Designing an antibody against EspC

An arginine stands out from a helical face of EspC, an excreted virulence factor of type VII (ESX) secretion, with tyrosines, a tryptophan and an aspartate nearby. The binder aimed at this face is an antibody Fv. All structures and binding effects described here are calculated, and none is measured.

Target: MLEEKLDTLSQMMAQHMARPFPPGFRGLNIEDEDMVMLDADAYGWATRVLKGPLSAQYRSGLAQLTLACERVLPAIDDQYAAQYYEHVHDMVVLAAEIESLREK

Starting design: VH: EVQLVQSGAEVKKPGESLRISCKGSGYTFTDYYISWVRQMPGKGLEWMGRIDPEDSDTNYSPSFQGHVTLSADKSISTAYLQWSSLKASDTAIYYCARWDIEGFERLGSWGQGTLVTVSS VL: DIQMTQSPSSLSASVGDRVTITCRASQSIDRFLNWYQQKPGKAPKLLIYAANILLSGVPSRFSGRLSGTDFTLTISSLQPEDFATYYCQQNYDDVLTFGQGTKVEIK

This is the structural model for those sequences.
């Protein structure tokens, strides 16, 4: 149900904001992704999904963000950072599911 | 390298029509919006609107709605800003800028600007 | 429209000074705030997005901060090449608005 997914995304955003950014990850690039920018972009996209439906160009960008998360996750060795970016990836996946339901 | 190259300066009279261009290169033109920004002499930046070159969807600033037309020809990677009847108050530099569609949008790449002078 | 009130409109400072420029949004815009630098005769250049994220290649003397609806750009030690006009710009909704600009003049 769309409303339940939006509530879940809002909760995941709050949980994300409560977690400190991983030590040592500022300025770090993994698989050609700046890790600060990836985190920020996930927050920005999730915020826009909570505000309302995305345009087609934004949906395409969100799909690319999902792939970027999948590319970086296996290369993260630090356990805390891995959990942090797993949560980021889960938020992005849920945002994409919401947008898929909105297209219908 | 992302580049936006704008058409040359224009000197026009009130009432004339005008179309200026912005050609994008070094990226997939249809993956990004193009915004237009006005800067009147000695004044600040004013966002005029943006176009999605893929389907020509537009969004205008309320201050410019009905006063200009944005268009694009994706087959030649070019966006256009157009007036049907210029006024002296249209004298300004006009920039195109690529709207980077990210979680935090930004105008990351800018054209060199096109000076439009409208005088009798 | 979301109004961005930028101050001061101009300032003069010496090389090495700390310079702070402020923008206030007319409503909450979260972190959806960009900073641009425009040198005379040139197109604007993006410095900072998401209120405090510096673009690659932007000197570390530039920083952004936010508190509620107040946003600041700080240059920690002004250099001669920082002579320019600075603009904030919100992108919270689908109608972008710029602040009025702050002209920074080097003494």
């Amino acid at each position: 149900m769309l409303e339940e997914k939006l509530d879940t995304l809002s909760q995941m955003m709050a949980q994300h904001m409560a977690r400190p950014f991983p030590p040592g990850f500022r300025g770090l690039n993994i698989e050609d992704e700046d890790m600060v920018m990836l985190d920020a972009d996930a927050y920005g996209w999730a915020t826009r999904v909570l505000k309302g439906p995305l345009s087609a160009q934004y949906r395409s960008g969100l799909a690319q963000l999902t792939l970027a998360c999948e590319r970086v996750l296996p290369a993260i060795d630090d356990q805390y950072a891995a959990q942090y970016y797993e949560h980021v990836h889960d938020m992005v996946v849920l945002a994409a599911e919401i947008e898929s339901l909105r297209e219908k | 390298e992302v580049q936006l190259v704008q058409s040359g300066a224009e000197v026009k009279k009130p009432g004339e029509s005008l179309r200026i261009s912005c050609k994008g290169s070094g990226y997939t033109f249809t993956d990004y919006y193009i915004s237009w920004v006005r800067q009147m002499p000695g004044k600040g930046l004013e966002w005029m609107g943006r176009i999605d070159p893929e389907d020509s969807d537009t969004n205008y600033s309320p201050s410019f709605q009905g006063h200009v037309t944005l268009s694009a020809d994706k087959s030649i990677s070019t966006a256009y800003l157009q007036w049907s009847s210029l006024k002296a108050s249209d004298t300004a530099i006009y920039y195109c800028a690529r709207w980077d569609i990210e979680g935090f949008e930004r105008l990351g790449s800018w054209g060199q600007g096109t000076l439009v002078t409208v005088s009798s | 429209d979301i109004q961005m009130t930028q101050s001061p409109s101009s300032l003069s400072a010496s090389v090495g000074d700390r310079v702070t420029i402020t923008c206030r949004a007319s409503q909450s815009i979260d972190r959806f705030l960009n900073w641009y630098q425009q040198k005379p005769g040139k197109a604007p250049k993006l410095l900072i997005y998401a209120a405090n994220i510096l673009l690659s290649g932007v000197p570390s003397r530039f920083s952004g901060r936010l508190s509620g609806t107040d946003f600041t750009l700080t240059i920690s030690s002004l250099q001669p090449e920082d002579f320019a006009t600075y603009y904030c710009q919100q992108n919270y909704d689908d109608v972008l608005t710029f602040g009025q600009g702050t002209k920074v003049e080097i003494k």

Numbering runs sequentially along each chain. Antibody residues are marked heavy or light, and unmarked residues belong to EspC. Each candidate is built from and compared with the reference, the best design so far.

1. What happens with heavy Y33F + E105N and light N91T? Result: Predicted affinity is about unchanged, so the starting design remains the reference. In CDR-H1, heavy Phe33 lacks the hydroxyl that bonded to Ser55 but rests against Gln57 and Tyr58. In CDR-H3, heavy Asn105 keeps a hydrogen bond to Tyr58 without the salt bridge to Arg48. Light Thr91, in CDR-L3, only grazes Arg48, which gains a backbone bond from heavy Gly103. Gains and losses may cancel.

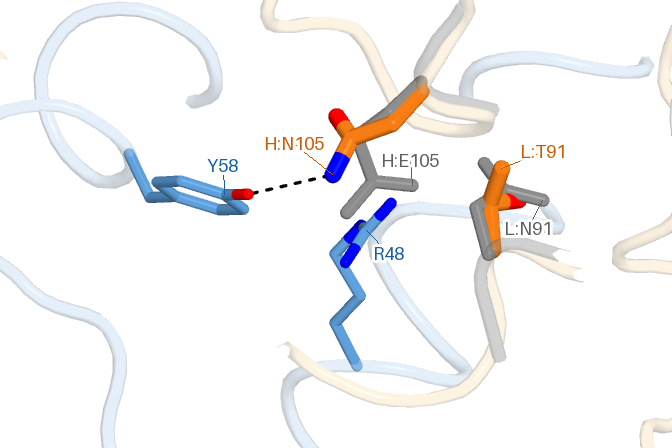
Heavy E105N and light N91T near Arg48 and Tyr58, with old side chains gray, new ones orange and target residues blue. The close-ups each come from a single predicted structure, whose polar contacts are dashed; the text follows the consensus of the predictions, so the two can differ.

2. How does heavy Y33E + I101P fare? Result: It is expected to reduce affinity sharply. Heavy Glu33 reaches Gln57 but loses Ser55 and Tyr58, while heavy Pro101, in CDR-H3, keeps Tyr58 and loses Gln57. Removing an aromatic ring probably leaves Tyr58 less well covered, and proline may constrain the loop.

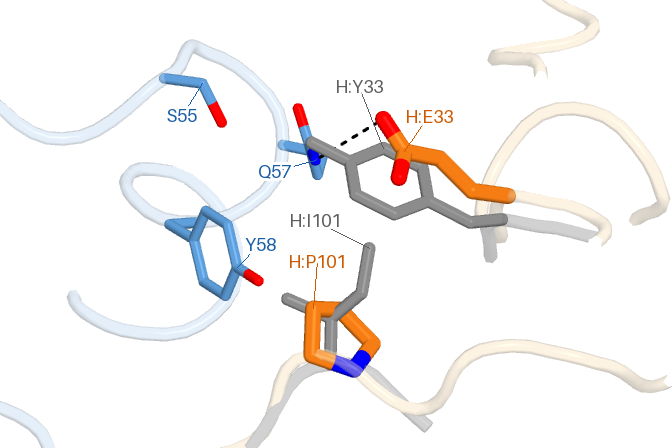
Heavy I101P + Y33E with Ser55, Gln57 and Tyr58.

3. What about heavy Y33F + E102S + G108N? Result: The calculation favors it, and it becomes the reference. Heavy Phe33 again meets Gln57 and Tyr58. Heavy Glu102 lay against Trp45 but close to the like charge of Asp41; a small, neutral serine plausibly relieves that repulsion. Heavy Asn108 has no lasting target contact, and heavy Gly103 gains a backbone bond to Arg48.

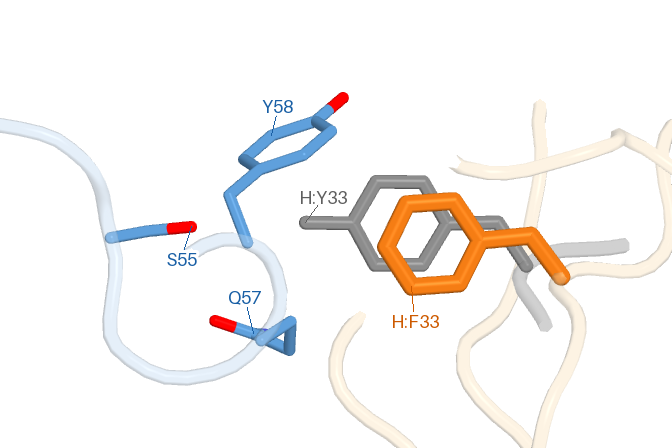
Heavy Y33F beside Ser55, Gln57 and Tyr58.

4. Where do heavy I101V + F104M and light D30N lead? Result: This candidate is strongly disfavored by the calculation. Heavy Val101 retains Tyr58, but heavy Met104 covers only Ala40 and Gly44, where the phenylalanine also reached Tyr43. In CDR-L1, light Asn30 loses the aspartate's hydrogen bond to Tyr43. Loosening that tyrosine from both chains is a likely cost.

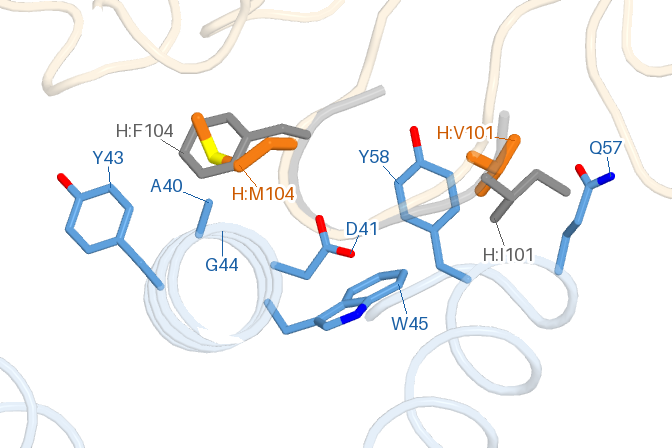
Heavy F104M + I101V with Ala40, Tyr43, Gly44 and Tyr58.

5. What follows from heavy S102I and light I53F + L55V? Result: A large drop in affinity is expected. The complex cannot be modelled reliably, so contacts offer no explanation. In the reference CDR-L2, light Ile53 leans on Val36 and light Leu55 has no regular partner. Added bulk at heavy 102 or light 53 might not fit.

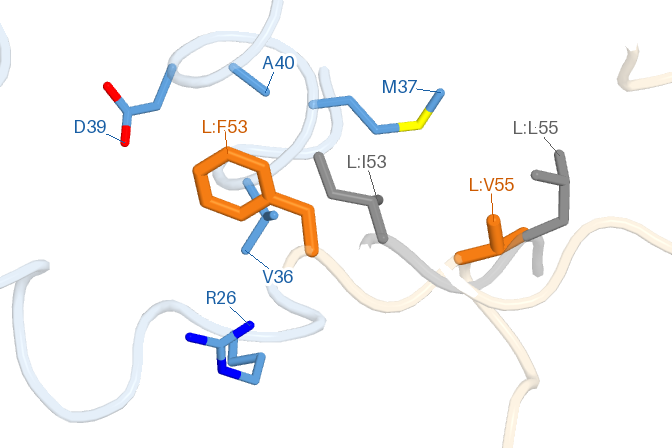
Light I53F + L55V near Val36, Met37 and Ala40.

6. How does heavy S102A with light Y92L compare? Result: The calculation disfavors it by a wide margin. Heavy Ala102, like the serine, merely brushes Asp41, Trp45 and Arg48. Light Leu92, in CDR-L3, still lies against Lys51, but its backbone bond moves from Lys51 to Arg48. These modest shifts do not explain so large a loss.

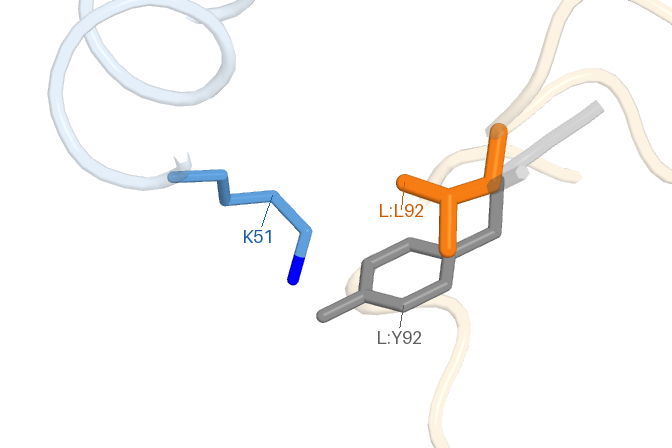
Light Y92L beside Lys51.

7. What is the effect of heavy G103H with light I53M? Result: The pair is expected to reduce affinity greatly, and no dependable binding arrangement emerges. Heavy Gly103 bonded through its backbone to Asp41 and Arg48, a close approach that may leave no room for a side chain. The mutation at light 53, beside Val36, could also contribute.

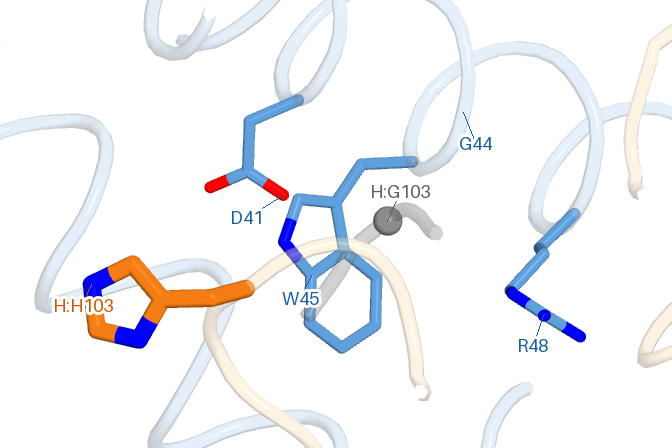
Heavy G103H, laid onto the earlier design's pose, with Asp41, Gly44, Trp45 and Arg48.

8. What do heavy E105N and light N91T do in the current reference? Result: They are expected to enhance affinity and are carried forward. Heavy Asn105 gives up the Arg48 salt bridge but keeps its bond to Tyr58. Light Thr91 makes a backbone bond to Arg48, and framework residue light Tyr49 gains a hydrogen bond to Asp41. This design differs from candidate 1 only by heavy E102S + G108N, so that pair appears to matter.

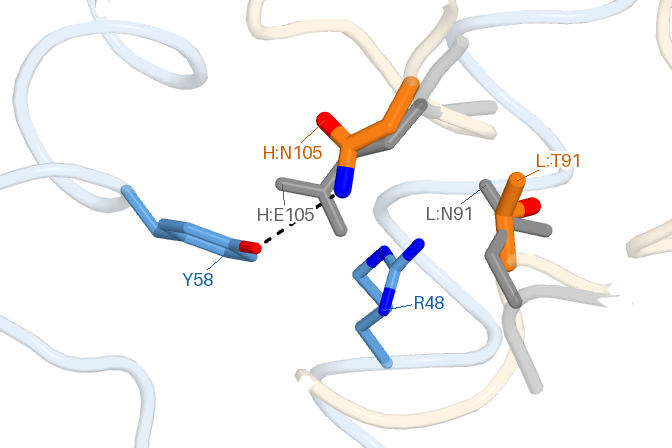
Heavy E105N and light N91T with Arg48 and Tyr58.

9. How does light Y92A + D94W turn out? Result: It is disfavored by the calculation. Light Trp94 extends from CDR-L3 to Gln57 and Tyr58, which the aspartate hardly reached. Light Ala92, however, loses hold of Lys51, and heavy Gly103 loses its bond to Asp41. The new aromatic contact apparently does not repay these losses.

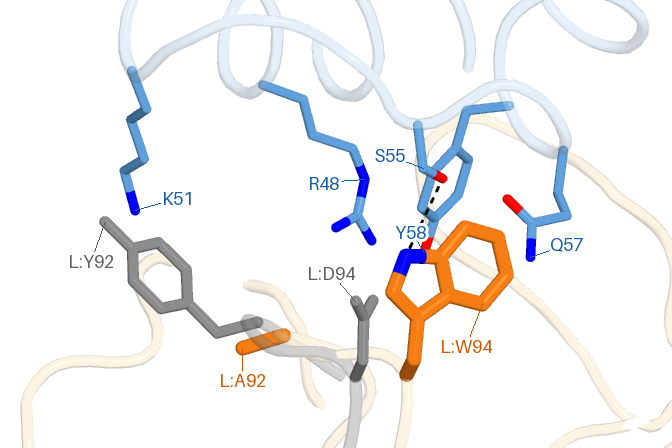
Light D94W + Y92A with Arg48, Lys51, Gln57 and Tyr58.

10. What comes of heavy G103F with light F32Y? Result: Expected affinity falls steeply, and the antibody's placement becomes uncertain. A ring at heavy 103 could crowd the helix. Light Phe32, in CDR-L1, lay over Gly44, Thr47 and Arg48, where an added hydroxyl might also be awkward.

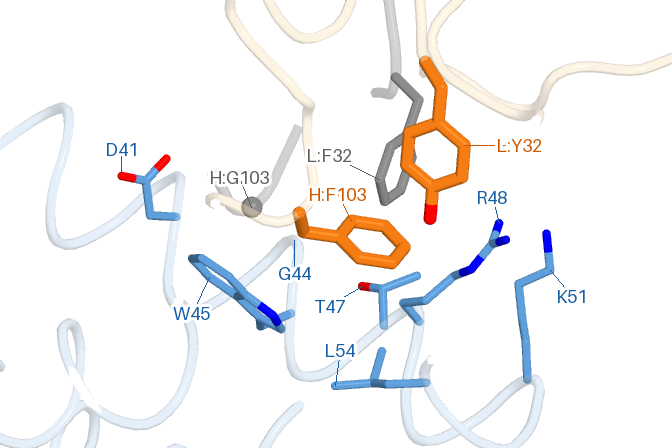
Heavy G103F and light F32Y near Asp41, Gly44, Thr47 and Arg48.

11. And heavy G103D with light R31I + F32Y? Result: The calculation strongly disfavors this set, again without a trustworthy complex. Heavy Asp103 would bring negative charge near Asp41, and light Ile31 replaces an arginine that rested on Tyr43. Chemically different replacements for heavy Gly103 all fare badly, suggesting a lack of space, though none is tested alone.

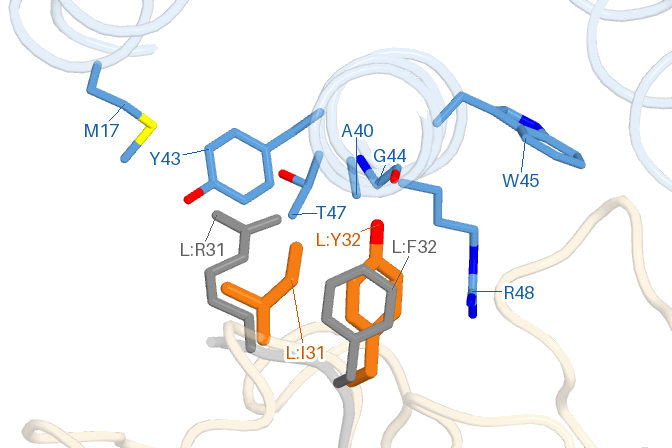
Light F32Y + R31I, laid onto the earlier design's pose, with Tyr43, Gly44, Thr47 and Arg48.

12. What does heavy F104I + N105E bring? Result: It is expected to reduce affinity substantially. Heavy Glu105 restores the salt bridge to Arg48, but heavy Ile104 touches only Ala40, losing Tyr43 and Gly44. Together with candidate 4, this suggests that a flat ring suits the surface left open by Gly44 better than an aliphatic chain does.

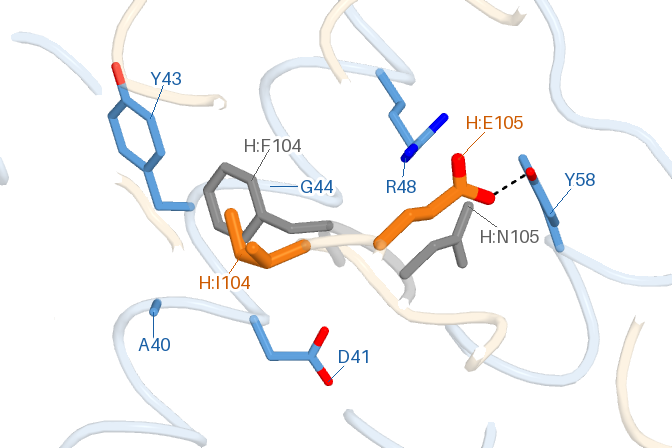
Heavy F104I + N105E with Ala40, Tyr43, Gly44, Arg48 and Tyr58.

13. How does the antibody respond to light R31F + Y49K + Y92E? Result: The set is heavily disfavored by the calculation, which finds no convincing pose. Light Arg31 had met Tyr43, light Tyr49 had met Met37 and Asp41, and light Tyr92 had met Lys51. The new charges look complementary to Asp41 and Lys51, but may be poor substitutes for broad rings.

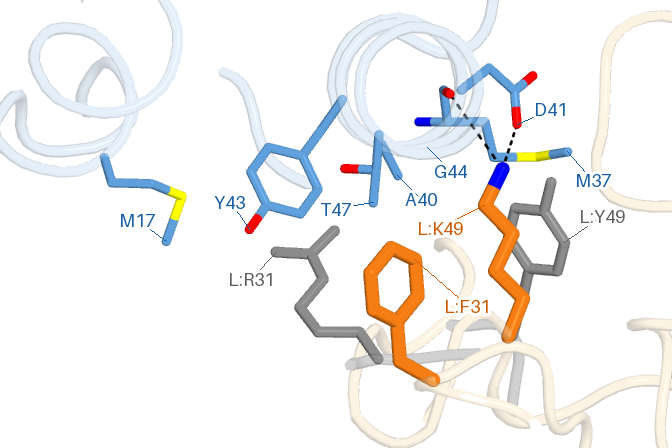
Light Y49K + R31F near Met37, Asp41 and Tyr43.

14. What about heavy R106E with light I53A + Y92F? Result: A major reduction in affinity is expected. Light Phe92 keeps Lys51 and adds a backbone bond to Arg48, but light Ala53 no longer reaches Val36. Heavy Glu106 makes no lasting contact, and its charge may be unwelcome, since arginine here pairs with Asp41 in some candidates. Heavy Gly103 and light Tyr49 both lose their bonds to Asp41.

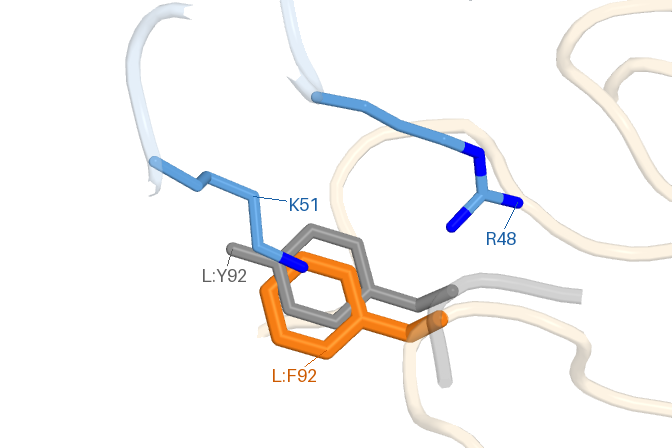
Light Y92F beside Arg48 and Lys51.

15. Where does heavy I101T + S102D leave the design? Result: It is markedly disfavored by the calculation. Heavy Thr101 touches Gln57 instead of the Trp45 and Tyr58 rings that isoleucine covered. Heavy Asp102 returns an acid to the vicinity of Asp41, and heavy Gly103 loses its bond there. Lost hydrophobic contact and charge repulsion are both plausible causes.

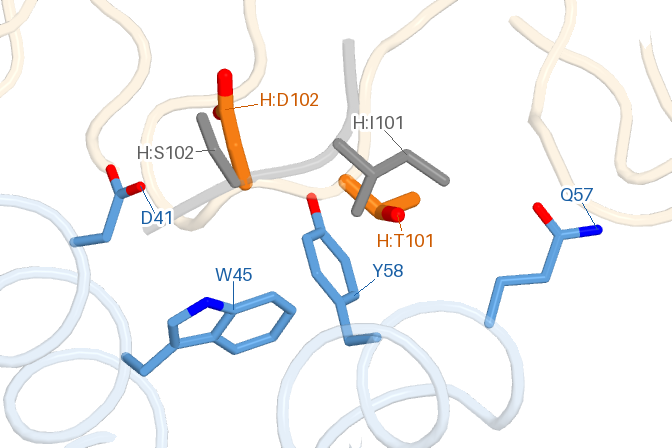
Heavy I101T + S102D with Asp41, Trp45, Gln57 and Tyr58.

16. What happens with heavy W99Q and light T91N? Result: The pair is expected to enhance affinity and becomes the reference. Heavy Gln99, like the tryptophan, only skims Tyr58. The restored light Asn91 bonds to Arg48 through its side chain as well as its backbone, and heavy Asp55 and heavy Asp57 in CDR-H2 engage Gln57. These gains seem to outweigh losing the contacts of heavy Gly103 with Asp41, heavy Phe104 with Tyr43 and heavy Ile101 with Trp45.

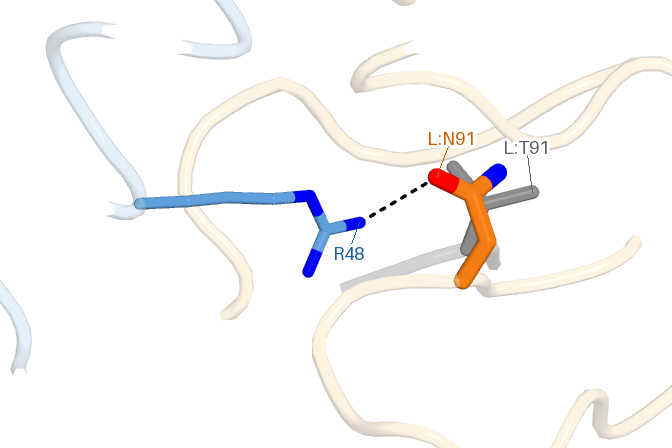
Light T91N beside Arg48.

Candidate 16 is the best overall, with a confidently modelled interface and much higher predicted affinity than the start. It carries heavy Y33F + W99Q + E102S + E105N + G108N, and its light chain is back to the starting sequence.

Final design: VH: EVQLVQSGAEVKKPGESLRISCKGSGYTFTDYFISWVRQMPGKGLEWMGRIDPEDSDTNYSPSFQGHVTLSADKSISTAYLQWSSLKASDTAIYYCARQDISGFNRLNSWGQGTLVTVSS VL: DIQMTQSPSSLSASVGDRVTITCRASQSIDRFLNWYQQKPGKAPKLLIYAANILLSGVPSRFSGRLSGTDFTLTISSLQPEDFATYYCQQNYDDVLTFGQGTKVEIK

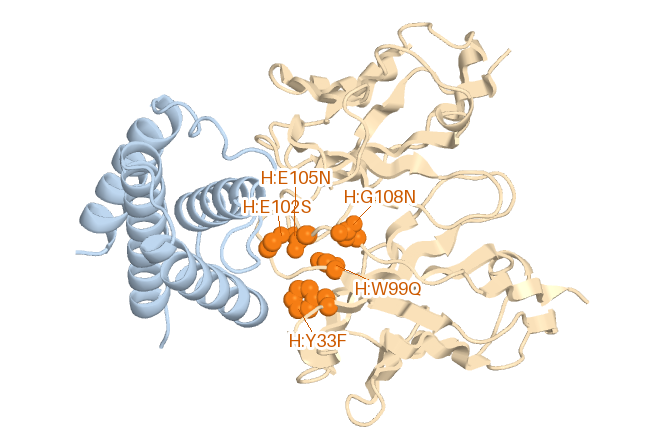
The final complex, with the target pale blue, the binder pale orange and side chains that differ from the start as orange spheres.

What does EspC want from a binder? The predictions favor surrounding Arg48 with neutral hydrogen-bond partners: the backbones of heavy Gly103 and light Tyr92, and the backbone and amide of light Asn91. A salt bridge from heavy 105 appears dispensable. They favor flat rings over Gly44, from heavy Phe104 and light Phe32, and hydrophobic cover for Tyr58, from heavy Phe33 and heavy Ile101, with polar CDR-H2 side chains at Gln57.

Around the edge, the favored designs keep light Asp30 and light Arg31 at Tyr43, light Tyr92 at Lys51, light Tyr49 at Met37 and light Ile53 at Val36. Near Asp41 they have a small, neutral serine at heavy 102 and a positive partner in heavy Arg106.

The predictions argue against acids near Asp41, any side chain at heavy 103, and aliphatic or charged replacements for these aromatic rings. Because every candidate combines mutations, each single-position preference remains an inference.